# Fitting a nanobody to a YdhG-like domain

A binding site built largely from β-strands poses a problem of shape and chemistry. This one, on a YdhG-like domain-containing protein, mixes aromatic and aliphatic side chains with polar ones, so a binder has to cover greasy surface without stranding groups that need water or a hydrogen-bond partner.

Target sequence: MENSIINPLQHYYEKQETATRECLLALKSIVLSVDENIVYKRKYQIPFFCYNELNLGFLWVHRKKIIVGFVEDKRFSSFNVERKKHSITTLEVNPLDDIPVDEIKQAFRQLITKYKH

Starting nanobody: EVQLVESGGGVVQPGGSLRLSCAASGFTLDDYAMYWYRQAAGIERELIASITSGGSINYADSVKGRFTISRDNSENTMYLQMNSLRAEDTGLYYCVKSLFDFPLEELDEEFLHWGQGTLVTVSS

Predicted starting complex, target first:
């Protein structure tokens, strides 16, 4: 009981169809493999990833697809207002297709490189 | 490009009515959660109404029974009908789009698109 109460995303995964749940878990492992300092948490009832408390990404199930979000945290953004309007990009993953692992890893590596300096 | 253009604000006496419109472009309005926020001078922005992609509606207690949110998907436009207006309803009213099809529990501007607002003044 205590572990199910402490696991804030257990219900999110349990409510998904099997293929979607398996794809979500694979995507979680892929993103966490990019850097030891990526923190996985629940935000807005969905899985989120942070790097040193900066928003990094999310996994959002929408219409039986998984939307992988790549987030440039607003606290890092330059004073350029146009960059804030384009701080989030997305990639749609069909749970029944192969995951574009290298593309996803590269996108997160690029964001993390910006955050390190 | 996502654009939200509010209109319909103005000066009205207490007890009066106004209808606000939010014309959306660059996205399909009923694919996302949408909000009306308001801000009076010197006060934090207040969420007053929301509508989800699936059409579920929620209101702040302060406006419940007086305000009605709606949308016209054929015109890609959201509305706020405001009846029985009071002095405390005075403020700048914003149309807001979520990145997601569900409402955020807290204000987090990096996941929201804001219109420029339309001013509502309730005074005698």
């Amino acid at each position: 009981m205590e572990n199910s109460i402490i696991n804030p995303l257990q219900h999110y995964y349990e409510k998904q169809e099997t293929a979607t749940r398996e794809c979500l878990l694979a995507l979680k492992s892929i993103v966490l493999s990019v850097d030891e300092n990526i923190v996985y948490k629940r935000k807005y009832q969905i899985p989120f990833f942070c790097y040193n408390e900066l928003n990094l990404g999310f996994l959002w199930v929408h219409r039986k697809k998984i939307i992988v979000g790549f987030v440039e945290d607003k606290r890092f953004s330059s004073f350029n207002v146009e960059r804030k309007k384009h701080s989030i990009t997305t990639l749609e993953v069909n749970p029944l297709d192969d995951i574009p692992v290298d593309e996803i890893k590269q996108a997160f590596r690029q964001l993390i490189t910006k955050y390190k300096h | 490009e996502v654009q939200l253009v509010e209109s319909g604000g103005g000066v009205v006496q207490p007890g009066g009515s106004l209808r606000l419109s939010c014309a959306a472009s660059g996205f399909t309005l009923d694919d996302y959660a949408m909000y009306w926020y308001r801000q009076a001078a010197g006060i934090e922005r207040e969420l007053i109404a929301s509508i989800t992609s699936g059409g579920s509606i929620n209101y702040a207690d302060s406006v419940k029974g007086r305000f009605t949110i709606s949308r016209d998907n054929s015109e890609n436009t959201m509305y706020l009908q405001m009846n029985s207006l009071r002095a405390e309803d005075t403020g700048l009213y914003y149309c807001v789009k979520s990145l997601f099809d569900f409402p955020l529990e807290e204000l987090d501007e990096e996941f929201l698109h804001w219109g420029q607002g339309t001013l509502v003044t309730v005074s005698s």

A script chose the substitutions, making each mutant from the best design so far, called the reference. All structures and effects on binding were computed rather than measured. Residues are numbered sequentially along each chain, not by an antibody scheme.

## Mutant 1: F100Y and F111E

Two phenylalanines in the nanobody's third binding loop, CDR3, became tyrosine and glutamate. Their original contacts were unknown because the starting design could not be reliably placed on the target. The mutant came out behind in the prediction. Its placement was also uncertain, leaving no contacts to explain the result.

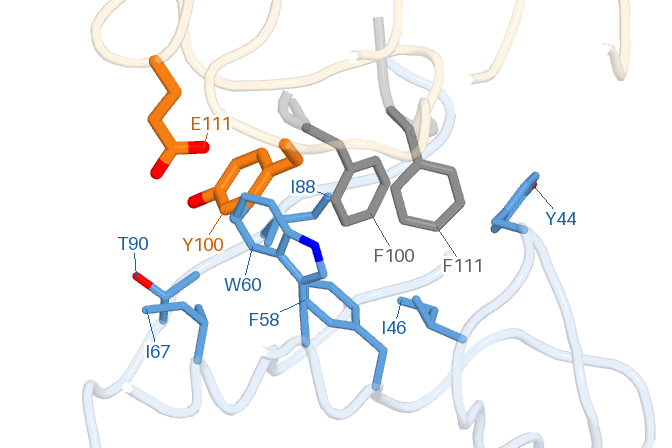
F100Y and F111E, with old side chains in gray, new ones in orange, and target residues including Y44, F58 and W60 in blue. Only one of the repeated predictions is pictured each time, with dashes for its possible hydrogen bonds; only those that persist from model to model count as bonds in the text.

## Mutant 2: E105H and D108W

With the starting design still the reference, two acidic CDR3 residues with no known partners became histidine and tryptophan. Predicted binding was weaker. Again, no trustworthy pose emerged to suggest why.

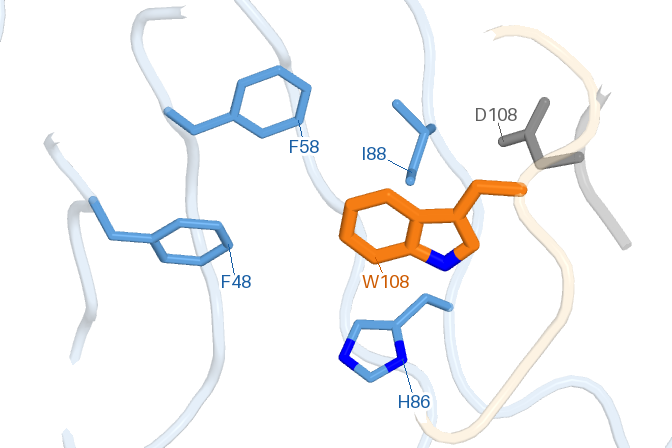
D108W with target F48, F58, H86 and I88, the old binder overlaid on the new pose.

## Mutant 3: D31W and E110I

D31 in CDR1 became tryptophan and E110 in CDR3 became isoleucine. Neither had established contacts. This mutant was a better predicted binder and became the reference.

The nanobody now had a credible pose. Its W31 lay against target H62 and R63, with a backbone hydrogen bond to H62, while its I110 rested on target N55. Trading carboxylates for hydrophobic side chains probably made these positions easier to bury, though neither substitution can be credited alone.

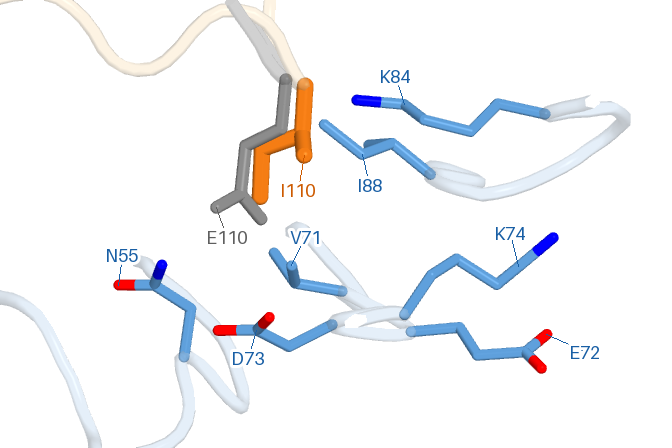
E110I with target residues including N55, V71, K84 and I88.

## Mutant 4: I57T and D108R

I57 in CDR2, which had no consistent target contact, became threonine. D108 in CDR3, which made a backbone hydrogen bond to target Y44, became arginine. The mutant fell far behind in the prediction and lost its defined pose. Reversing a charge may have disturbed CDR3 in this sequence, but an effect of T57 cannot be excluded.

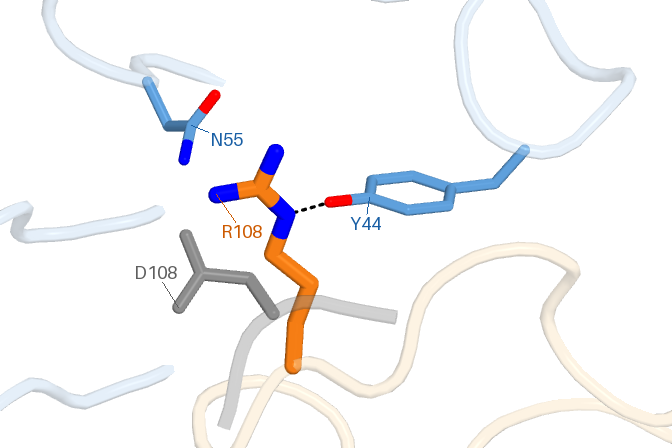
D108R with target Y44 and N55.

## Mutant 5: Y32I and F111Y

Isoleucine replaced Y32, a CDR1 residue lying against target W60 and H62. Tyrosine replaced F111, which touched target Y44, F48 and I88. The result was a poorer predicted binder with no dependable placement. Losing the flat ring at 32 could have loosened the packing, or the added hydroxyl at 111 could have been costly to bury.

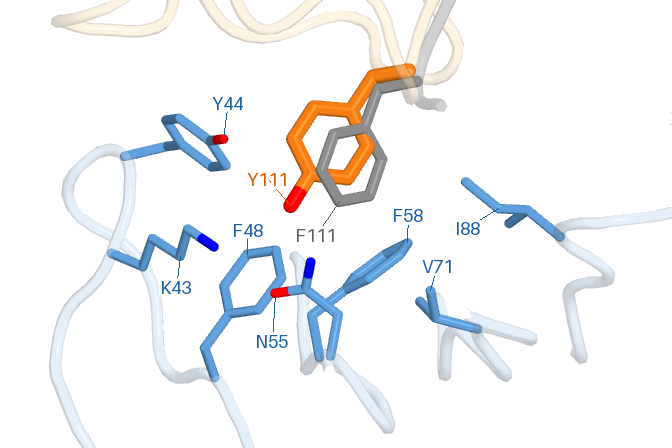
F111Y overlaid on the reference pose, with target residues including Y44, F48 and I88.

## Mutant 6: Y32I, D101I and F111R

Y32I returned, this time with isoleucine at 101 and arginine at 111 in CDR3. Both Y32 and D101 had leaned on target W60 and H62, and F111 on target Y44, F48 and I88. Predicted binding was much weaker, and the pose was unresolved. Arginine's charge seems ill suited to those hydrophobic neighbors, although any of the three substitutions could have contributed.

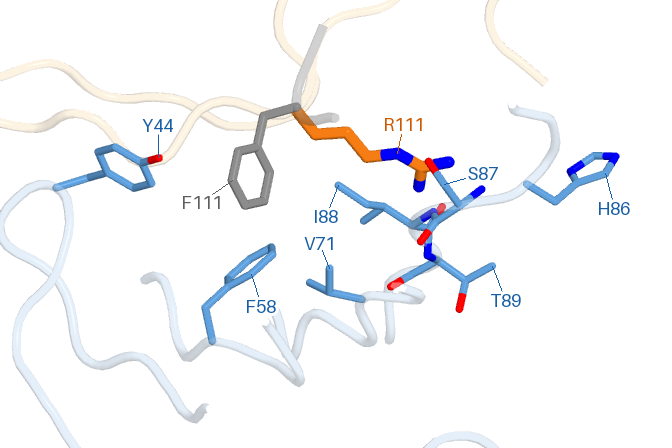
F111R overlaid on the reference pose, with target residues including Y44, F58 and I88.

## Mutant 7: D108G and E109G

Adjacent CDR3 acids became glycines. D108 had its backbone hydrogen bond to target Y44, whereas E109 had no regular partner. The prediction put this mutant far behind, without a clear binding position. Consecutive glycines give a backbone considerable freedom, which may have made the loop harder to hold in shape.

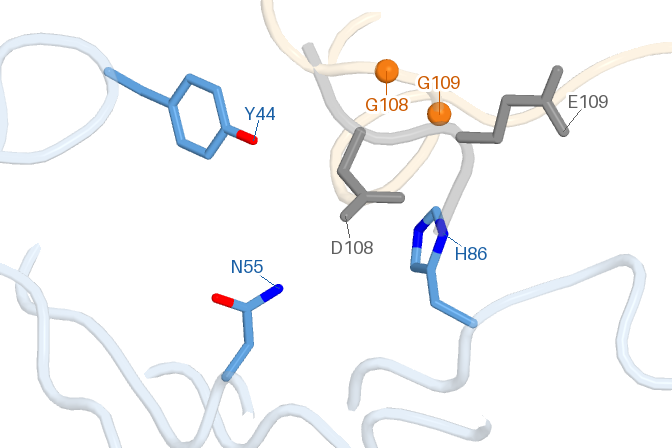
D108G and E109G with target Y44, N55 and H86.

## Mutant 8: L99V and F100L

In CDR3, valine replaced L99, which met target F58 and I88, and leucine replaced F100, which covered target I46, F58 and W60. This was a much poorer predicted binder that could not be placed with confidence. Both new side chains were hydrophobic but smaller, suggesting that reach and shape matter on these strands.

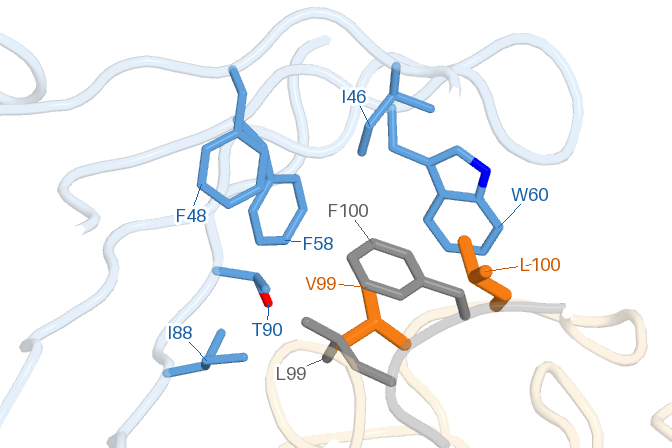
L99V and F100L with target residues including I46, F58, W60 and I88.

## Mutant 9: A33V and L104I

A33 in CDR1 became valine, and L104 in CDR3 became isoleucine. Neither had kept steady contact with the target. The mutant came out ahead in the prediction, and both substitutions joined D31W and E110I in the reference.

I104 now touched target Y44, while V33 still had no lasting partner. Elsewhere, nanobody F111 gained contact with target F58, and nanobody F102 lost contact with Y44. Moving the branch point at 104 may have improved the loop's fit, though V33 could have helped indirectly.

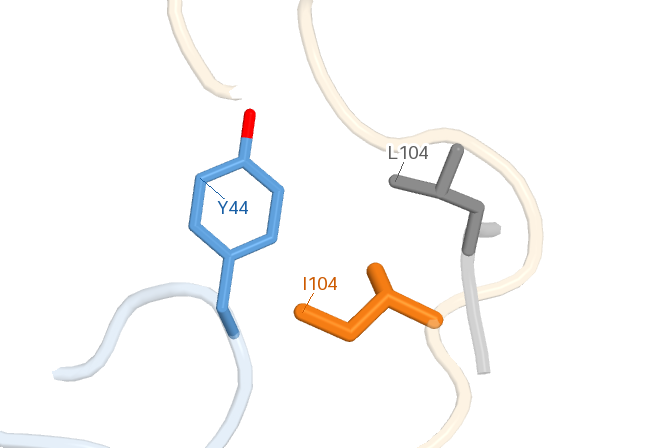
L104I with target Y44.

## Mutant 10: Y32S and E106W

Serine replaced Y32, which in this reference rested on target H62. Tryptophan replaced CDR3's E106, which only grazed target Y44. Predicted binding became far weaker, and no reliable pose remained. As with Y32I, removing the ring may have cost packing, but the bulky new tryptophan offers another explanation.

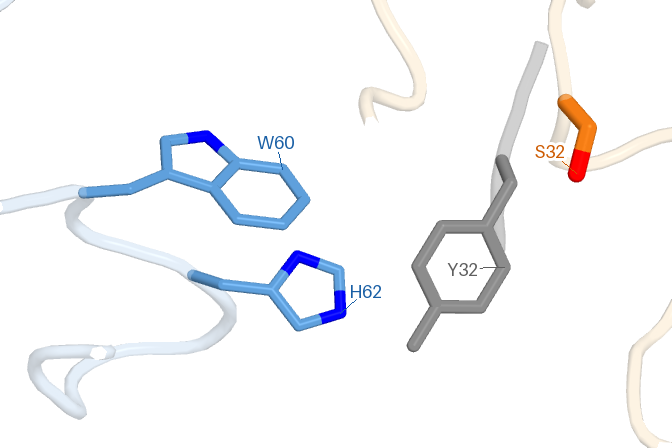
Y32S with target W60 and H62.

## Mutant 11: I57T, L107D and D108R

I57T and D108R reappeared alongside L107D in CDR3. I57 still lacked a steady partner, L107 lay against target Y44, and D108 made a backbone hydrogen bond to that same tyrosine. The mutant came out far ahead in the prediction, and all three substitutions entered the reference.

D107 kept the contact with Y44 and added a hydrogen bond to it. Neither T57 nor R108 consistently touched the target, and nanobody F111 lost its contact with target F58.

Tyrosine offers both a ring and a hydroxyl, so a polar partner at 107 is a plausible source of the gain. The contrast with mutant 4 supports that reading without isolating L107D, because A33V and L104I had arrived in between. Aspartate at 107 may also have compensated for the negative charge removed next door.

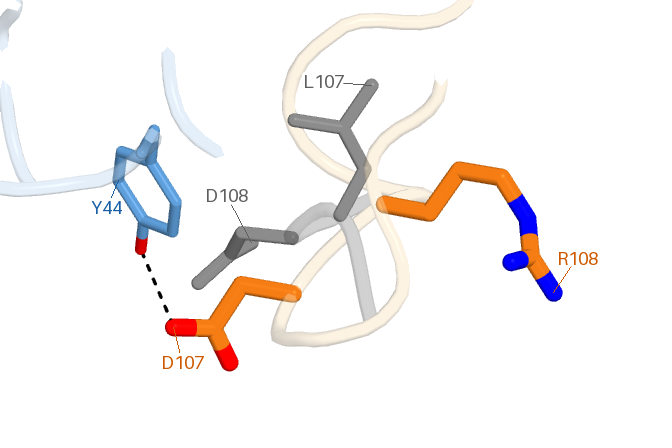
L107D and D108R with target Y44.

## Mutant 12: W31G and I110Y

Glycine replaced W31, which touched target H62 and R63 and made a backbone hydrogen bond to H62. Tyrosine replaced I110, by now resting on target H86. The mutant was a far poorer predicted binder.

It adopted a different pose, in which G31 had no stable contact and Y110 lay against target W60 and H62, hydrogen-bonding to target T90. Losing the tryptophan may have released CDR1, or the tyrosine may have favored another orientation. New contacts alone do not make a better design.

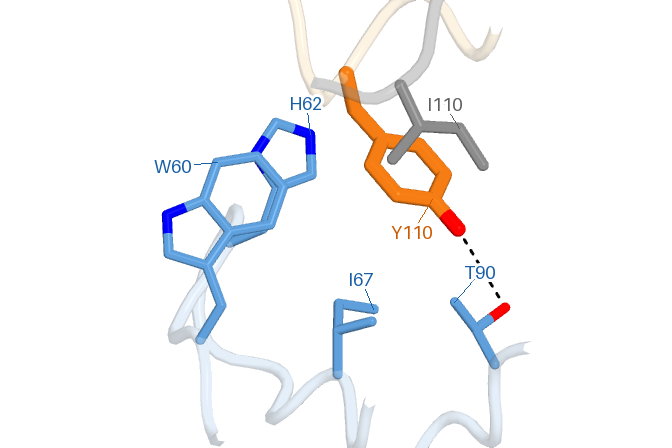
I110Y with target W60, H62, I67 and T90, the old binder overlaid on the new pose.

## Mutant 13: D101Y and F102I

D101, against target W60 and H62, became tyrosine. Its CDR3 neighbor F102, against target I46 and W60, became isoleucine. Modelled binding was much weaker, with no convincing placement. Adding a ring at one position and removing one at the next may have spoiled the fit around W60.

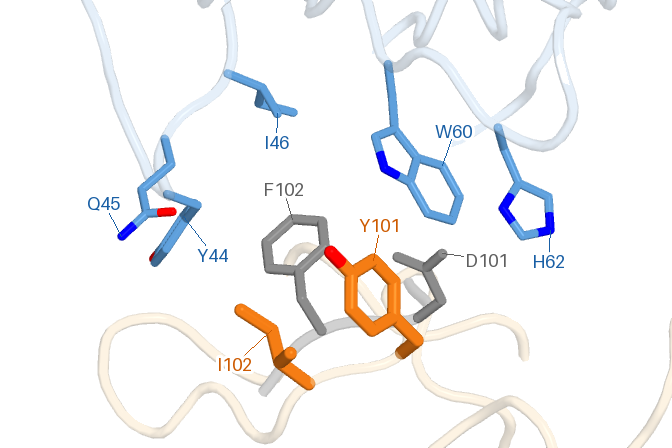
D101Y and F102I with target residues including I46, W60 and H62.

## Mutant 14: W31N, I104L and I110Y

Asparagine replaced W31, the partner of target H62 and R63. I104, on target Y44, reverted to leucine, and I110, on target H86, became tyrosine. This combination landed far behind in the prediction, its pose uncertain. Leucine at 104 had been compatible with a defined pose earlier, so suspicion falls more on positions 31 and 110, both also changed in mutant 12.

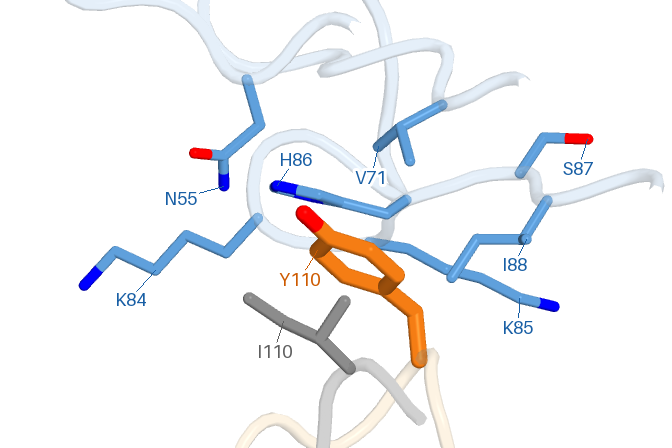
I110Y overlaid on the reference pose, with target residues including N55, H86 and I88.

## Mutant 15: I104M and I110V

The isoleucines touching target Y44 and H86 became methionine and valine, respectively. Predicted binding was far weaker. M104 still met Y44 and V110 still met H86, but the pose shifted. These contacts do not explain the size of the loss, though a more flexible or shorter side chain might have seated the loop differently.

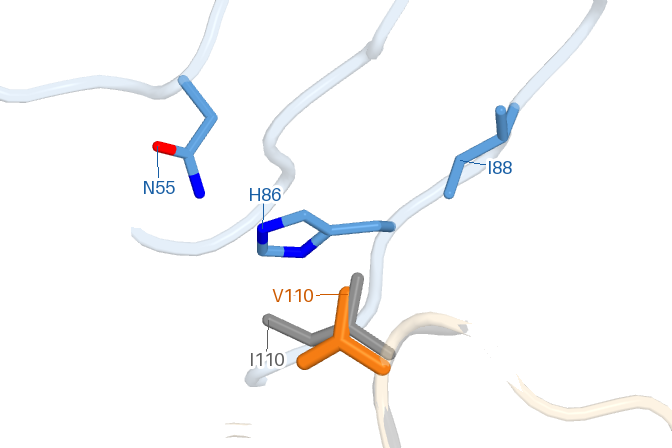
I110V with target N55, H86 and I88.

## Mutant 16: F100V, D101W and I104V

Valines replaced F100, which covered target I46, F58 and W60, and I104, which touched target Y44. Tryptophan replaced D101 beside target W60 and H62. The outcome was a much poorer predicted binder with no settled pose. Shrinking two hydrophobic side chains could have left gaps, while tryptophan may have crowded a space that suited aspartate.

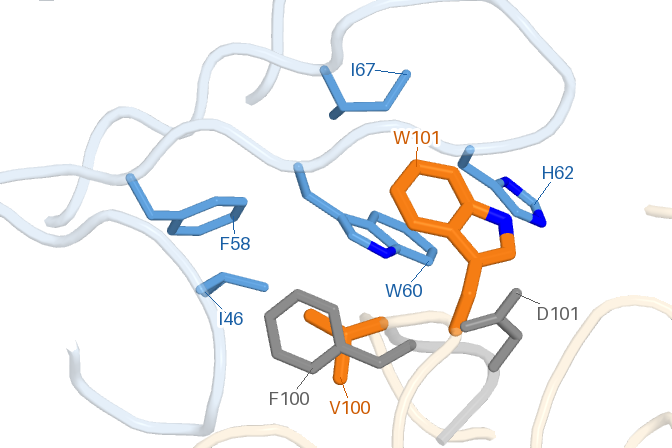
F100V and D101W overlaid on the reference pose, with target residues including I46, F58, W60 and H62.

## The final design and what this target favors

Mutant 11 was the best design overall, a far better predicted binder than the start, with a confidently modelled interface. It carried D31W, A33V, I57T, L104I, L107D, D108R and E110I.

Final nanobody: EVQLVESGGGVVQPGGSLRLSCAASGFTLDWYVMYWYRQAAGIERELIASITSGGSTNYADSVKGRFTISRDNSENTMYLQMNSLRAEDTGLYYCVKSLFDFPIEEDREIFLHWGQGTLVTVSS

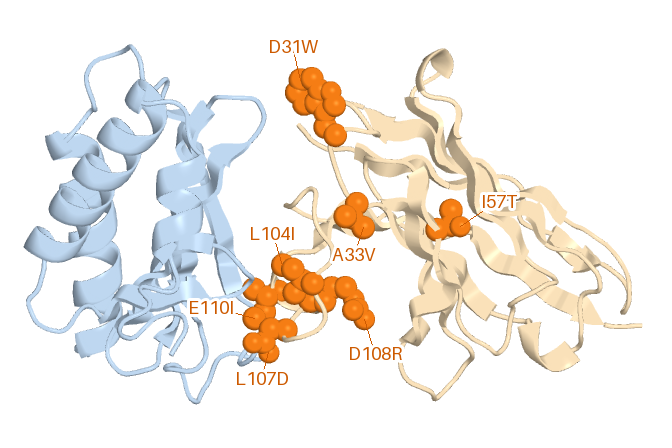
The final complex, with the target in pale blue, the nanobody in pale orange and side chains that differ from the start as orange spheres.

The predictions favor a CDR3 that covers the target's strands with sizeable hydrophobic side chains. Nanobody L99, F100 and F102 together covered target I46, F58, W60 and I88, while I110 met target H86 and F111 bridged target Y44 and I88. Around the target's loop residue Y44, they favor isoleucine at 104 and a hydrogen-bonding aspartate at 107. Near target W60, H62 and R63, they favor aromatic residues at CDR1 positions 31 and 32, with a compact aspartate at 101.

Because every mutant combined substitutions, these preferences are inferences. Taken together, the predictions argue against stripping the CDR1 rings, shrinking the hydrophobic CDR3 contacts, putting a bulky hydrophobic residue at 101, making 111 more polar, or placing glycines at 108 and 109. They favor preserving side-chain shape as well as hydrophobicity across this interface.